Biochemist: Which surface does this nanobody cover? The target is a transport-associated OB type 1 domain-containing protein from Sulfurovum.

Target: MSRIIATIKKIESIDSLNVVTFVANGSRLTMVSLELGEDISLGRSVTLSCKPTSVALAKPEILQDDMQMLLSYANQITVTITSIDKGRLLSSVLLRFGDATLEALIITASLERMGFEAGDTAVALIKVSDLSILEVLDA

Starting nanobody: QVQLVESGGGLVQAGGSLRLSCAASGFTSPIYGYAWYRQAPGKEREWVAAINSGTGDTKYADSVKGRFTISRDNAKNTVYLQMNSLKPEDTAVYYCYVSSENEYWGQGTQVTVSA

Structural biologist: It covers the target's strand around K9 to I11, nearby R28, and the stretch from I40 to R44. Nanobody numbering is sequential. All structures and binding changes here are computed, not measured.

Biochemist: The binder's N52, in CDR2, hydrogen-bonds to the target's I11 backbone and rests against L42. Does N52D help, hurt or do neither?

Structural biologist: It hurts badly in the prediction, leaving no reliable pose. Aspartate lacks asparagine's hydrogen-bond donor, which this starting interface may depend on.

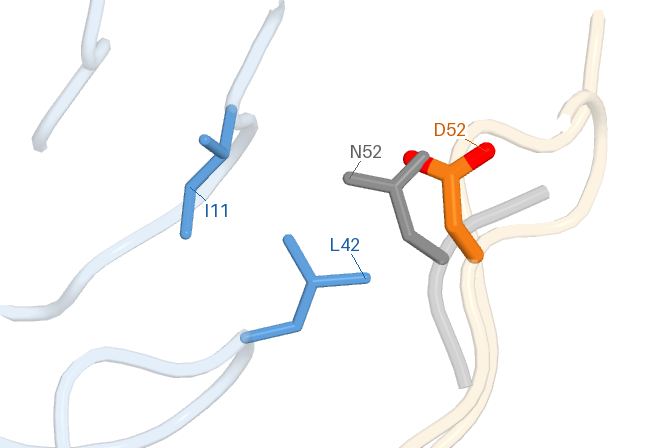
N52D beside target I11 and L42, with the old side chain gray, the new one orange and target residues blue. Dashes in these pictures mark polar contacts in a single prediction; the discussion ignores those that don't recur across predictions.

Biochemist: S99, in CDR3, bonds to the target's K9 backbone. Say whether S99D raises binding.

Structural biologist: It doesn't; predicted binding falls sharply, with no convincing placement. A carboxylate probably cannot replace the hydroxyl as a donor, even with lysines nearby.

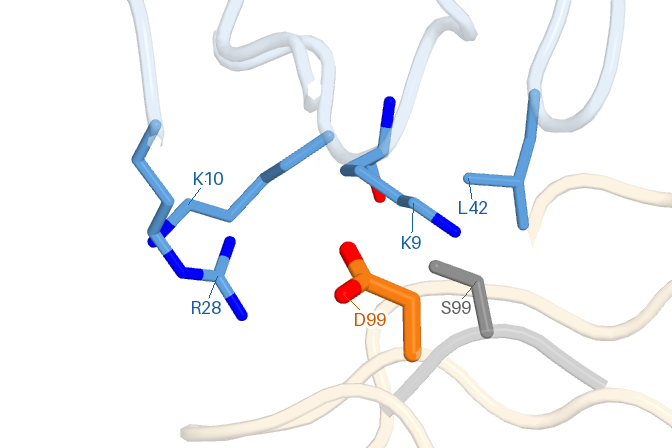
S99D with target K9, K10, R28 and L42.

Biochemist: G33, in CDR1, just grazes the target's L42. How would you classify binding with G33A?

Structural biologist: Greatly decreased in the model, and the pose is uncertain. Either space is tight or the loop may need glycine's flexibility.

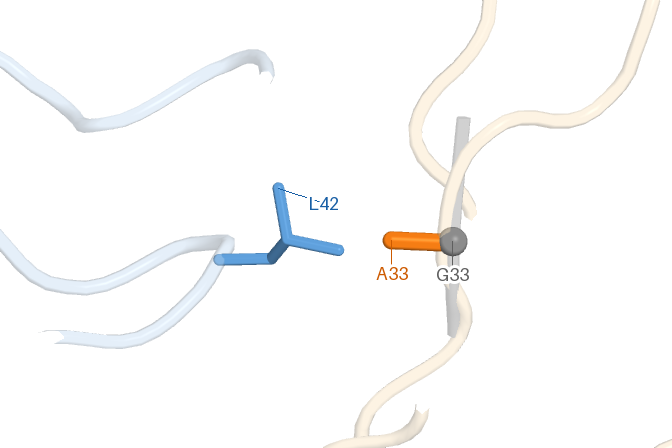
G33A overlaid on the parent's pose, near target L42.

Biochemist: Back to S99 and its bond to the target's K9 backbone. Does S99T improve the fit?

Structural biologist: Yes, predicted binding improves, and this becomes the parent sequence. Threonine keeps the bond, and its methyl may steady the position. The binder's W47 gains a bond to the target's L42 backbone, while Y37 and K59 lose theirs to R44 and I40.

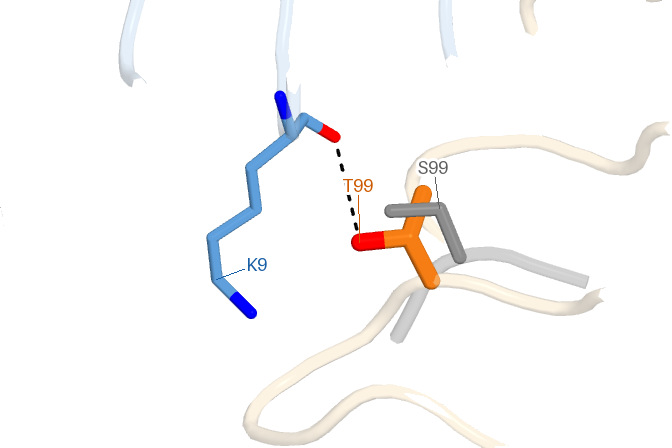
S99T beside target K9.

Biochemist: The binder's S100 bonds to the target's K9 through its own backbone. Where does S100L stand against the parent sequence?

Structural biologist: Far behind, as predicted, with no dependable pose. A backbone contact doesn't explain that; leucine may disturb the shape of CDR3.

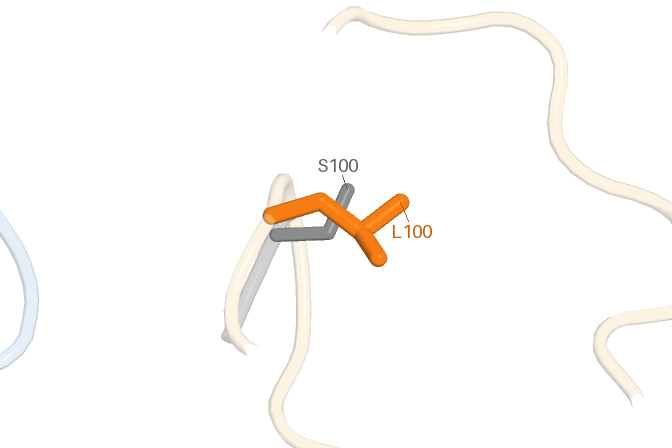
S100L, with no target residue close enough to draw.

Biochemist: Y97, in CDR3, lies against the target's G43. How do you rate Y97W?

Structural biologist: It is predicted to help, so it joins the parent sequence. Tryptophan covers both L42 and G43, although the binder's N52 loses its L42 contact. A broad ring plausibly suits the flat surface a glycine leaves.

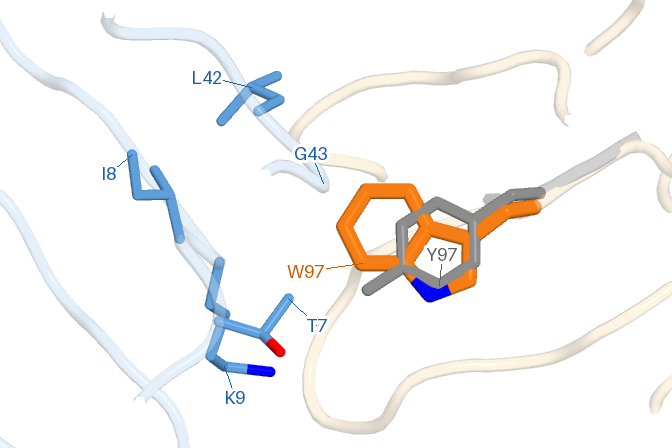
Y97W with target T7, I8, K9, L42 and G43.

Biochemist: Does G33R, at the glycine skimming the target's L42, raise binding?

Structural biologist: It doesn't; modelled binding drops steeply and no pose is trustworthy. Since alanine also fares badly, this position seems to have no use for a side chain.

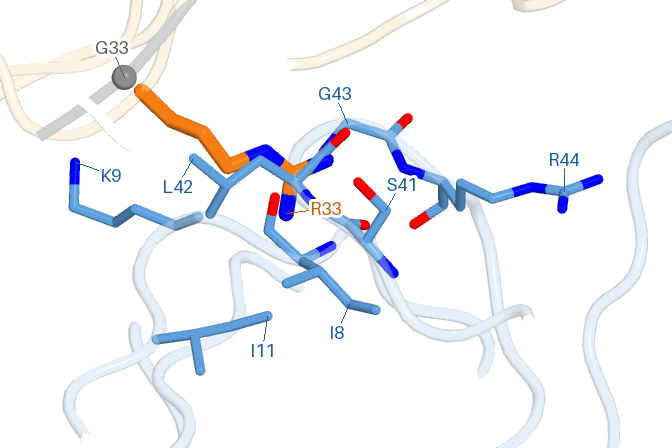
G33R overlaid on the parent's pose, among target I8, K9, I11 and S41 to R44.

Biochemist: Classify S100N, again at the serine whose backbone bonds to the target's K9.

Structural biologist: Predicted binding decreases. That bond survives, but the binder's neighbors rearrange around K9: N102 gains a bond, T99 switches from its backbone to its side chain, and E103 loses packing and a salt bridge. Small serine may hold the loop best.

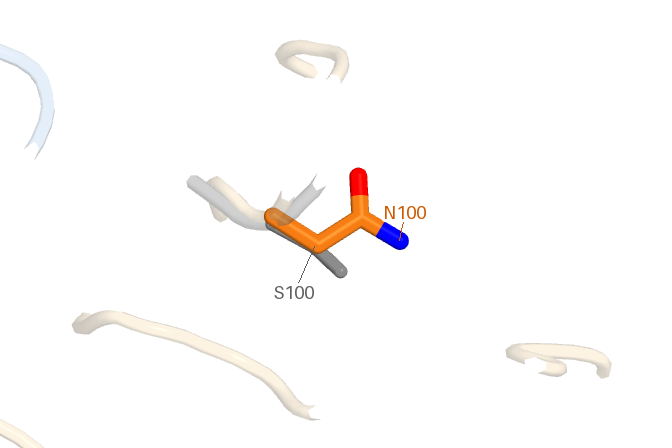
S100N, with no target residue within drawing range.

Biochemist: That E103, in CDR3, lies along the target's K9 and pairs with its charge. Does E103Q improve complementarity?

Structural biologist: No, computed binding is essentially unchanged, so E103 stays. Glutamine keeps the packing without the salt bridge. The binder's S100 and E101 lose bonds to K9 and R28, while T99 picks up L42. The charge pair appears dispensable.

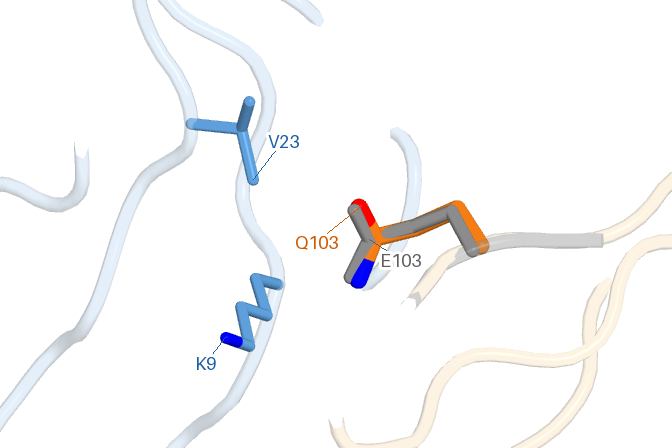
E103Q with target K9 and V23.

Biochemist: The parent sequence now carries S99T+Y97W, and N52 still bonds to the target's I11 backbone. Where does N52D stand here?

Structural biologist: About level in the prediction, and it isn't kept. Aspartate loses the bond and only brushes I11 and L42. Perhaps the two retained swaps make that bond less critical.

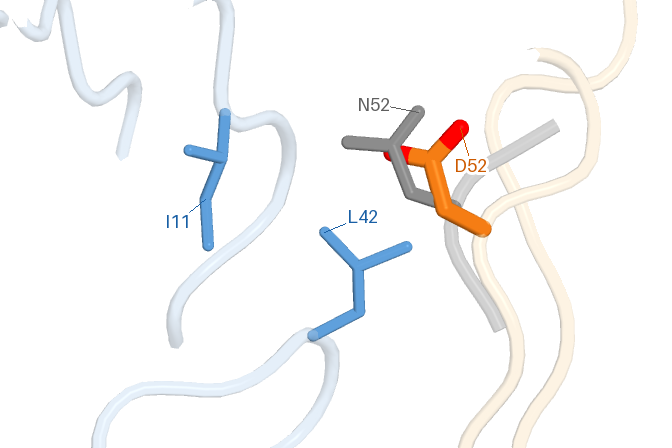
N52D in the S99T+Y97W background, near target I11 and L42.

Biochemist: K59, in CDR2, now bonds to the target's E38 backbone and touches S41. Rate K59H.

Structural biologist: Neutral, by prediction, so lysine remains. Histidine keeps touching S41 and bonds to it instead of E38, apparently an even trade.

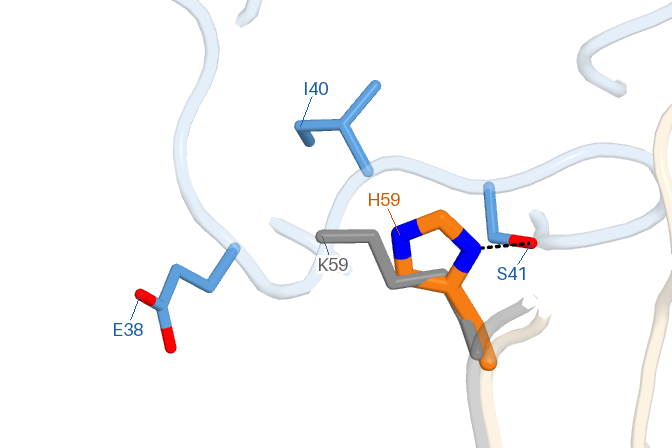
K59H with target E38, I40 and S41.

Biochemist: The binder's W97 covers the target's L42 and G43. Say whether W97H raises binding.

Structural biologist: It doesn't; expected binding is much lower. Histidine touches only G43. The binder's Y37 and W47 lose their packing there, and W47 loses its L42 bond. New contacts elsewhere, including a salt bridge from binder K65 to target E38, don't compensate. The small, polar ring probably leaves this patch underfilled.

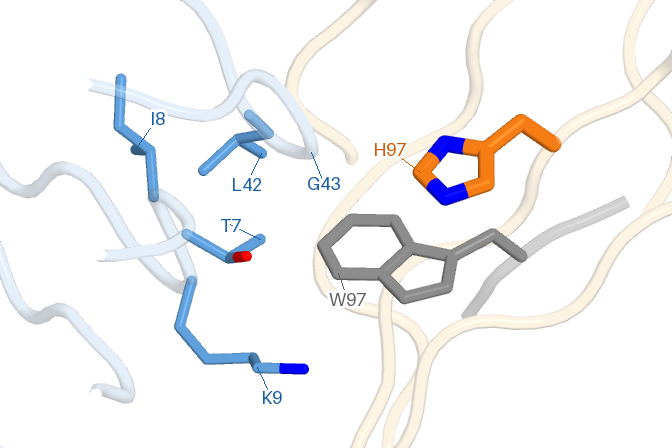
W97H with target T7, I8, K9, L42 and G43.

Biochemist: Y32, in CDR1, leans on the target's K9 and K10. How does binding change with Y32G?

Structural biologist: It decreases greatly in the model. Glycine makes only a glancing contact with L42, and the binder's N52 loses its I11 bond, though T99 adds one to K9. The ring likely matters as a cover for the lysines' hydrocarbon stems.

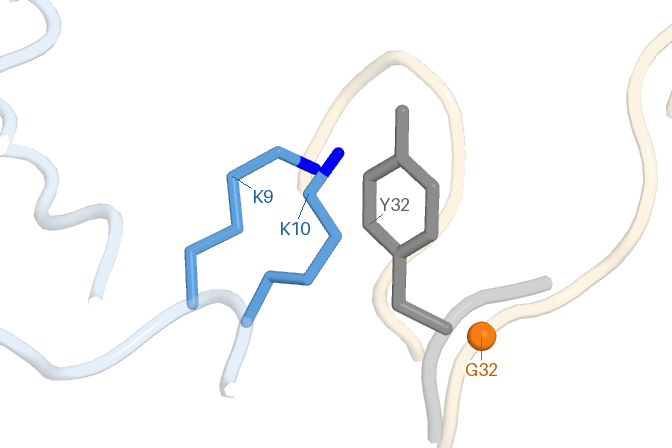
Y32G beside target K9 and K10.

Biochemist: A35, in CDR1, hardly reaches the target's L42. Does A35T improve the fit?

Structural biologist: Yes, predicted binding improves, and the swap is carried forward. Threonine bonds to the L42 backbone and sits against G43. The binder's W97 exchanges L42 for T7 and I8, and N52 regains L42. The hydroxyl seems to supply a partner for the target's main chain that alanine cannot.

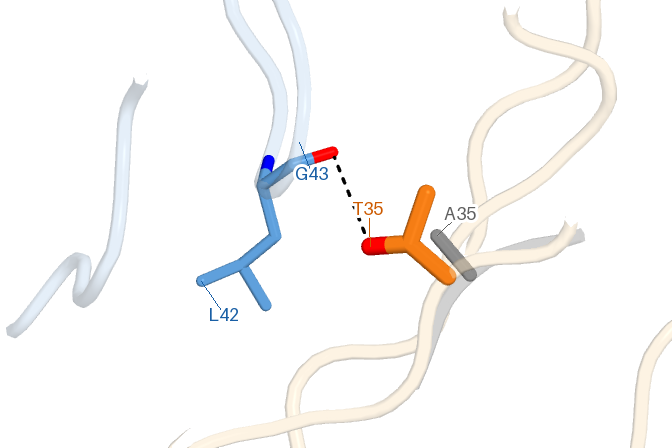
A35T with target L42 and G43.

Biochemist: The binder's T99 now presses on the target's K9 as well as bonding to its backbone. Where does T99I stand?

Structural biologist: Far behind the parent sequence, as computed. Isoleucine keeps the packing but not the bond, and the binder's T35, W97 and E103 lose contact with G43, I8 and K9, respectively. Both side chains are branched, so the hydroxyl looks important.

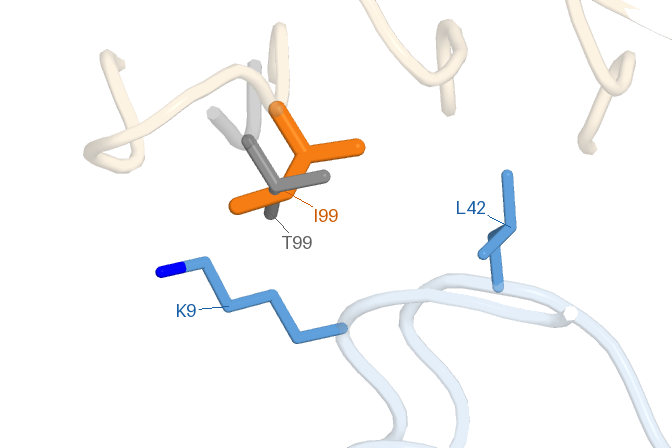
T99I with target K9 and L42.

Biochemist: With A35T in place, N52 bonds to the target's I11 backbone and touches L42. How does N52D rate now?

Structural biologist: Neutral in the prediction, and it isn't adopted. Aspartate scarcely meets either residue, while the binder's K59 gains a bond to the I40 backbone. Other contacts may cushion the loss.

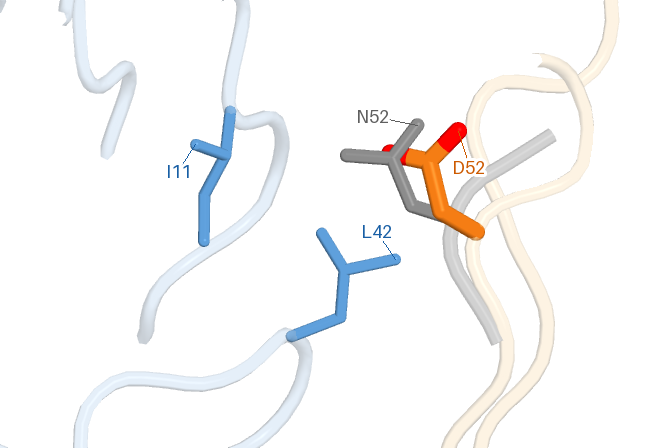
N52D in the background containing A35T, near target I11 and L42.

Biochemist: Does T99Y raise binding, replacing the threonine that touches the target's K9 and bonds to its backbone?

Structural biologist: It doesn't; predicted binding falls a long way. Tyrosine contacts K9 and K10 and bonds to R28, but gives up the backbone bond. The binder's Y32, T35 and W97 lose packing on K9, G43 and T7, respectively. Its hydroxyl probably sits too far out, and its ring may crowd the neighbors.

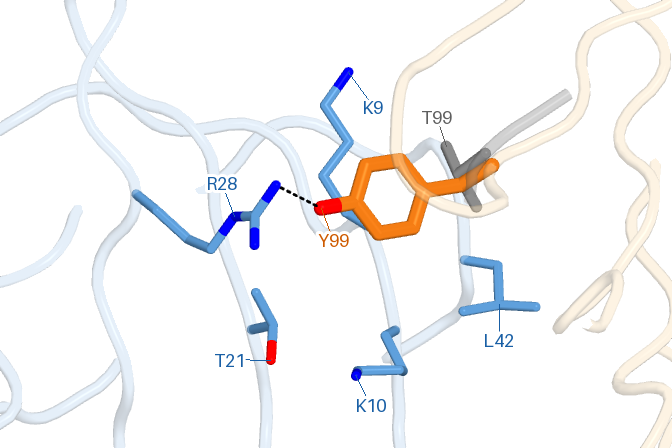
T99Y with target K9, K10, T21, R28 and L42.

Biochemist: Which design comes out best overall?

Structural biologist: A35T+Y97W+S99T, predicted to bind far better than the start, with a confidently modelled interface.

Final nanobody: QVQLVESGGGLVQAGGSLRLSCAASGFTSPIYGYTWYRQAPGKEREWVAAINSGTGDTKYADSVKGRFTISRDNAKNTVYLQMNSLKPEDTAVYYCWVTSENEYWGQGTQVTVSA

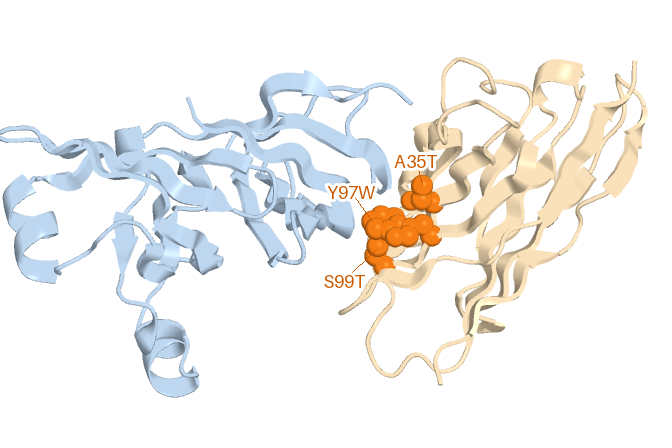
The final complex, with the target pale blue, the binder pale orange and the changed side chains as orange spheres.

Biochemist: So what does this target want from a binder?

Structural biologist: The predictions favor short hydroxyl side chains against its backbone: the binder's T99 at K9, and T35 at L42. They also favor broad aromatics, with Y32 over K9 and K10, and W97 across T7 to K9 and G43. Framework Y37 and W47 support the patch around G43, though neither is varied here.

On the binder, they favor keeping G33 and S100, and avoiding small replacements at 32 and 97 and charged, purely hydrophobic or bulky ones at 99. Positions 59 and 103 tolerate the neutral replacements tried. Asparagine is the safer choice at 52, where aspartate is tolerated only in the improved backgrounds.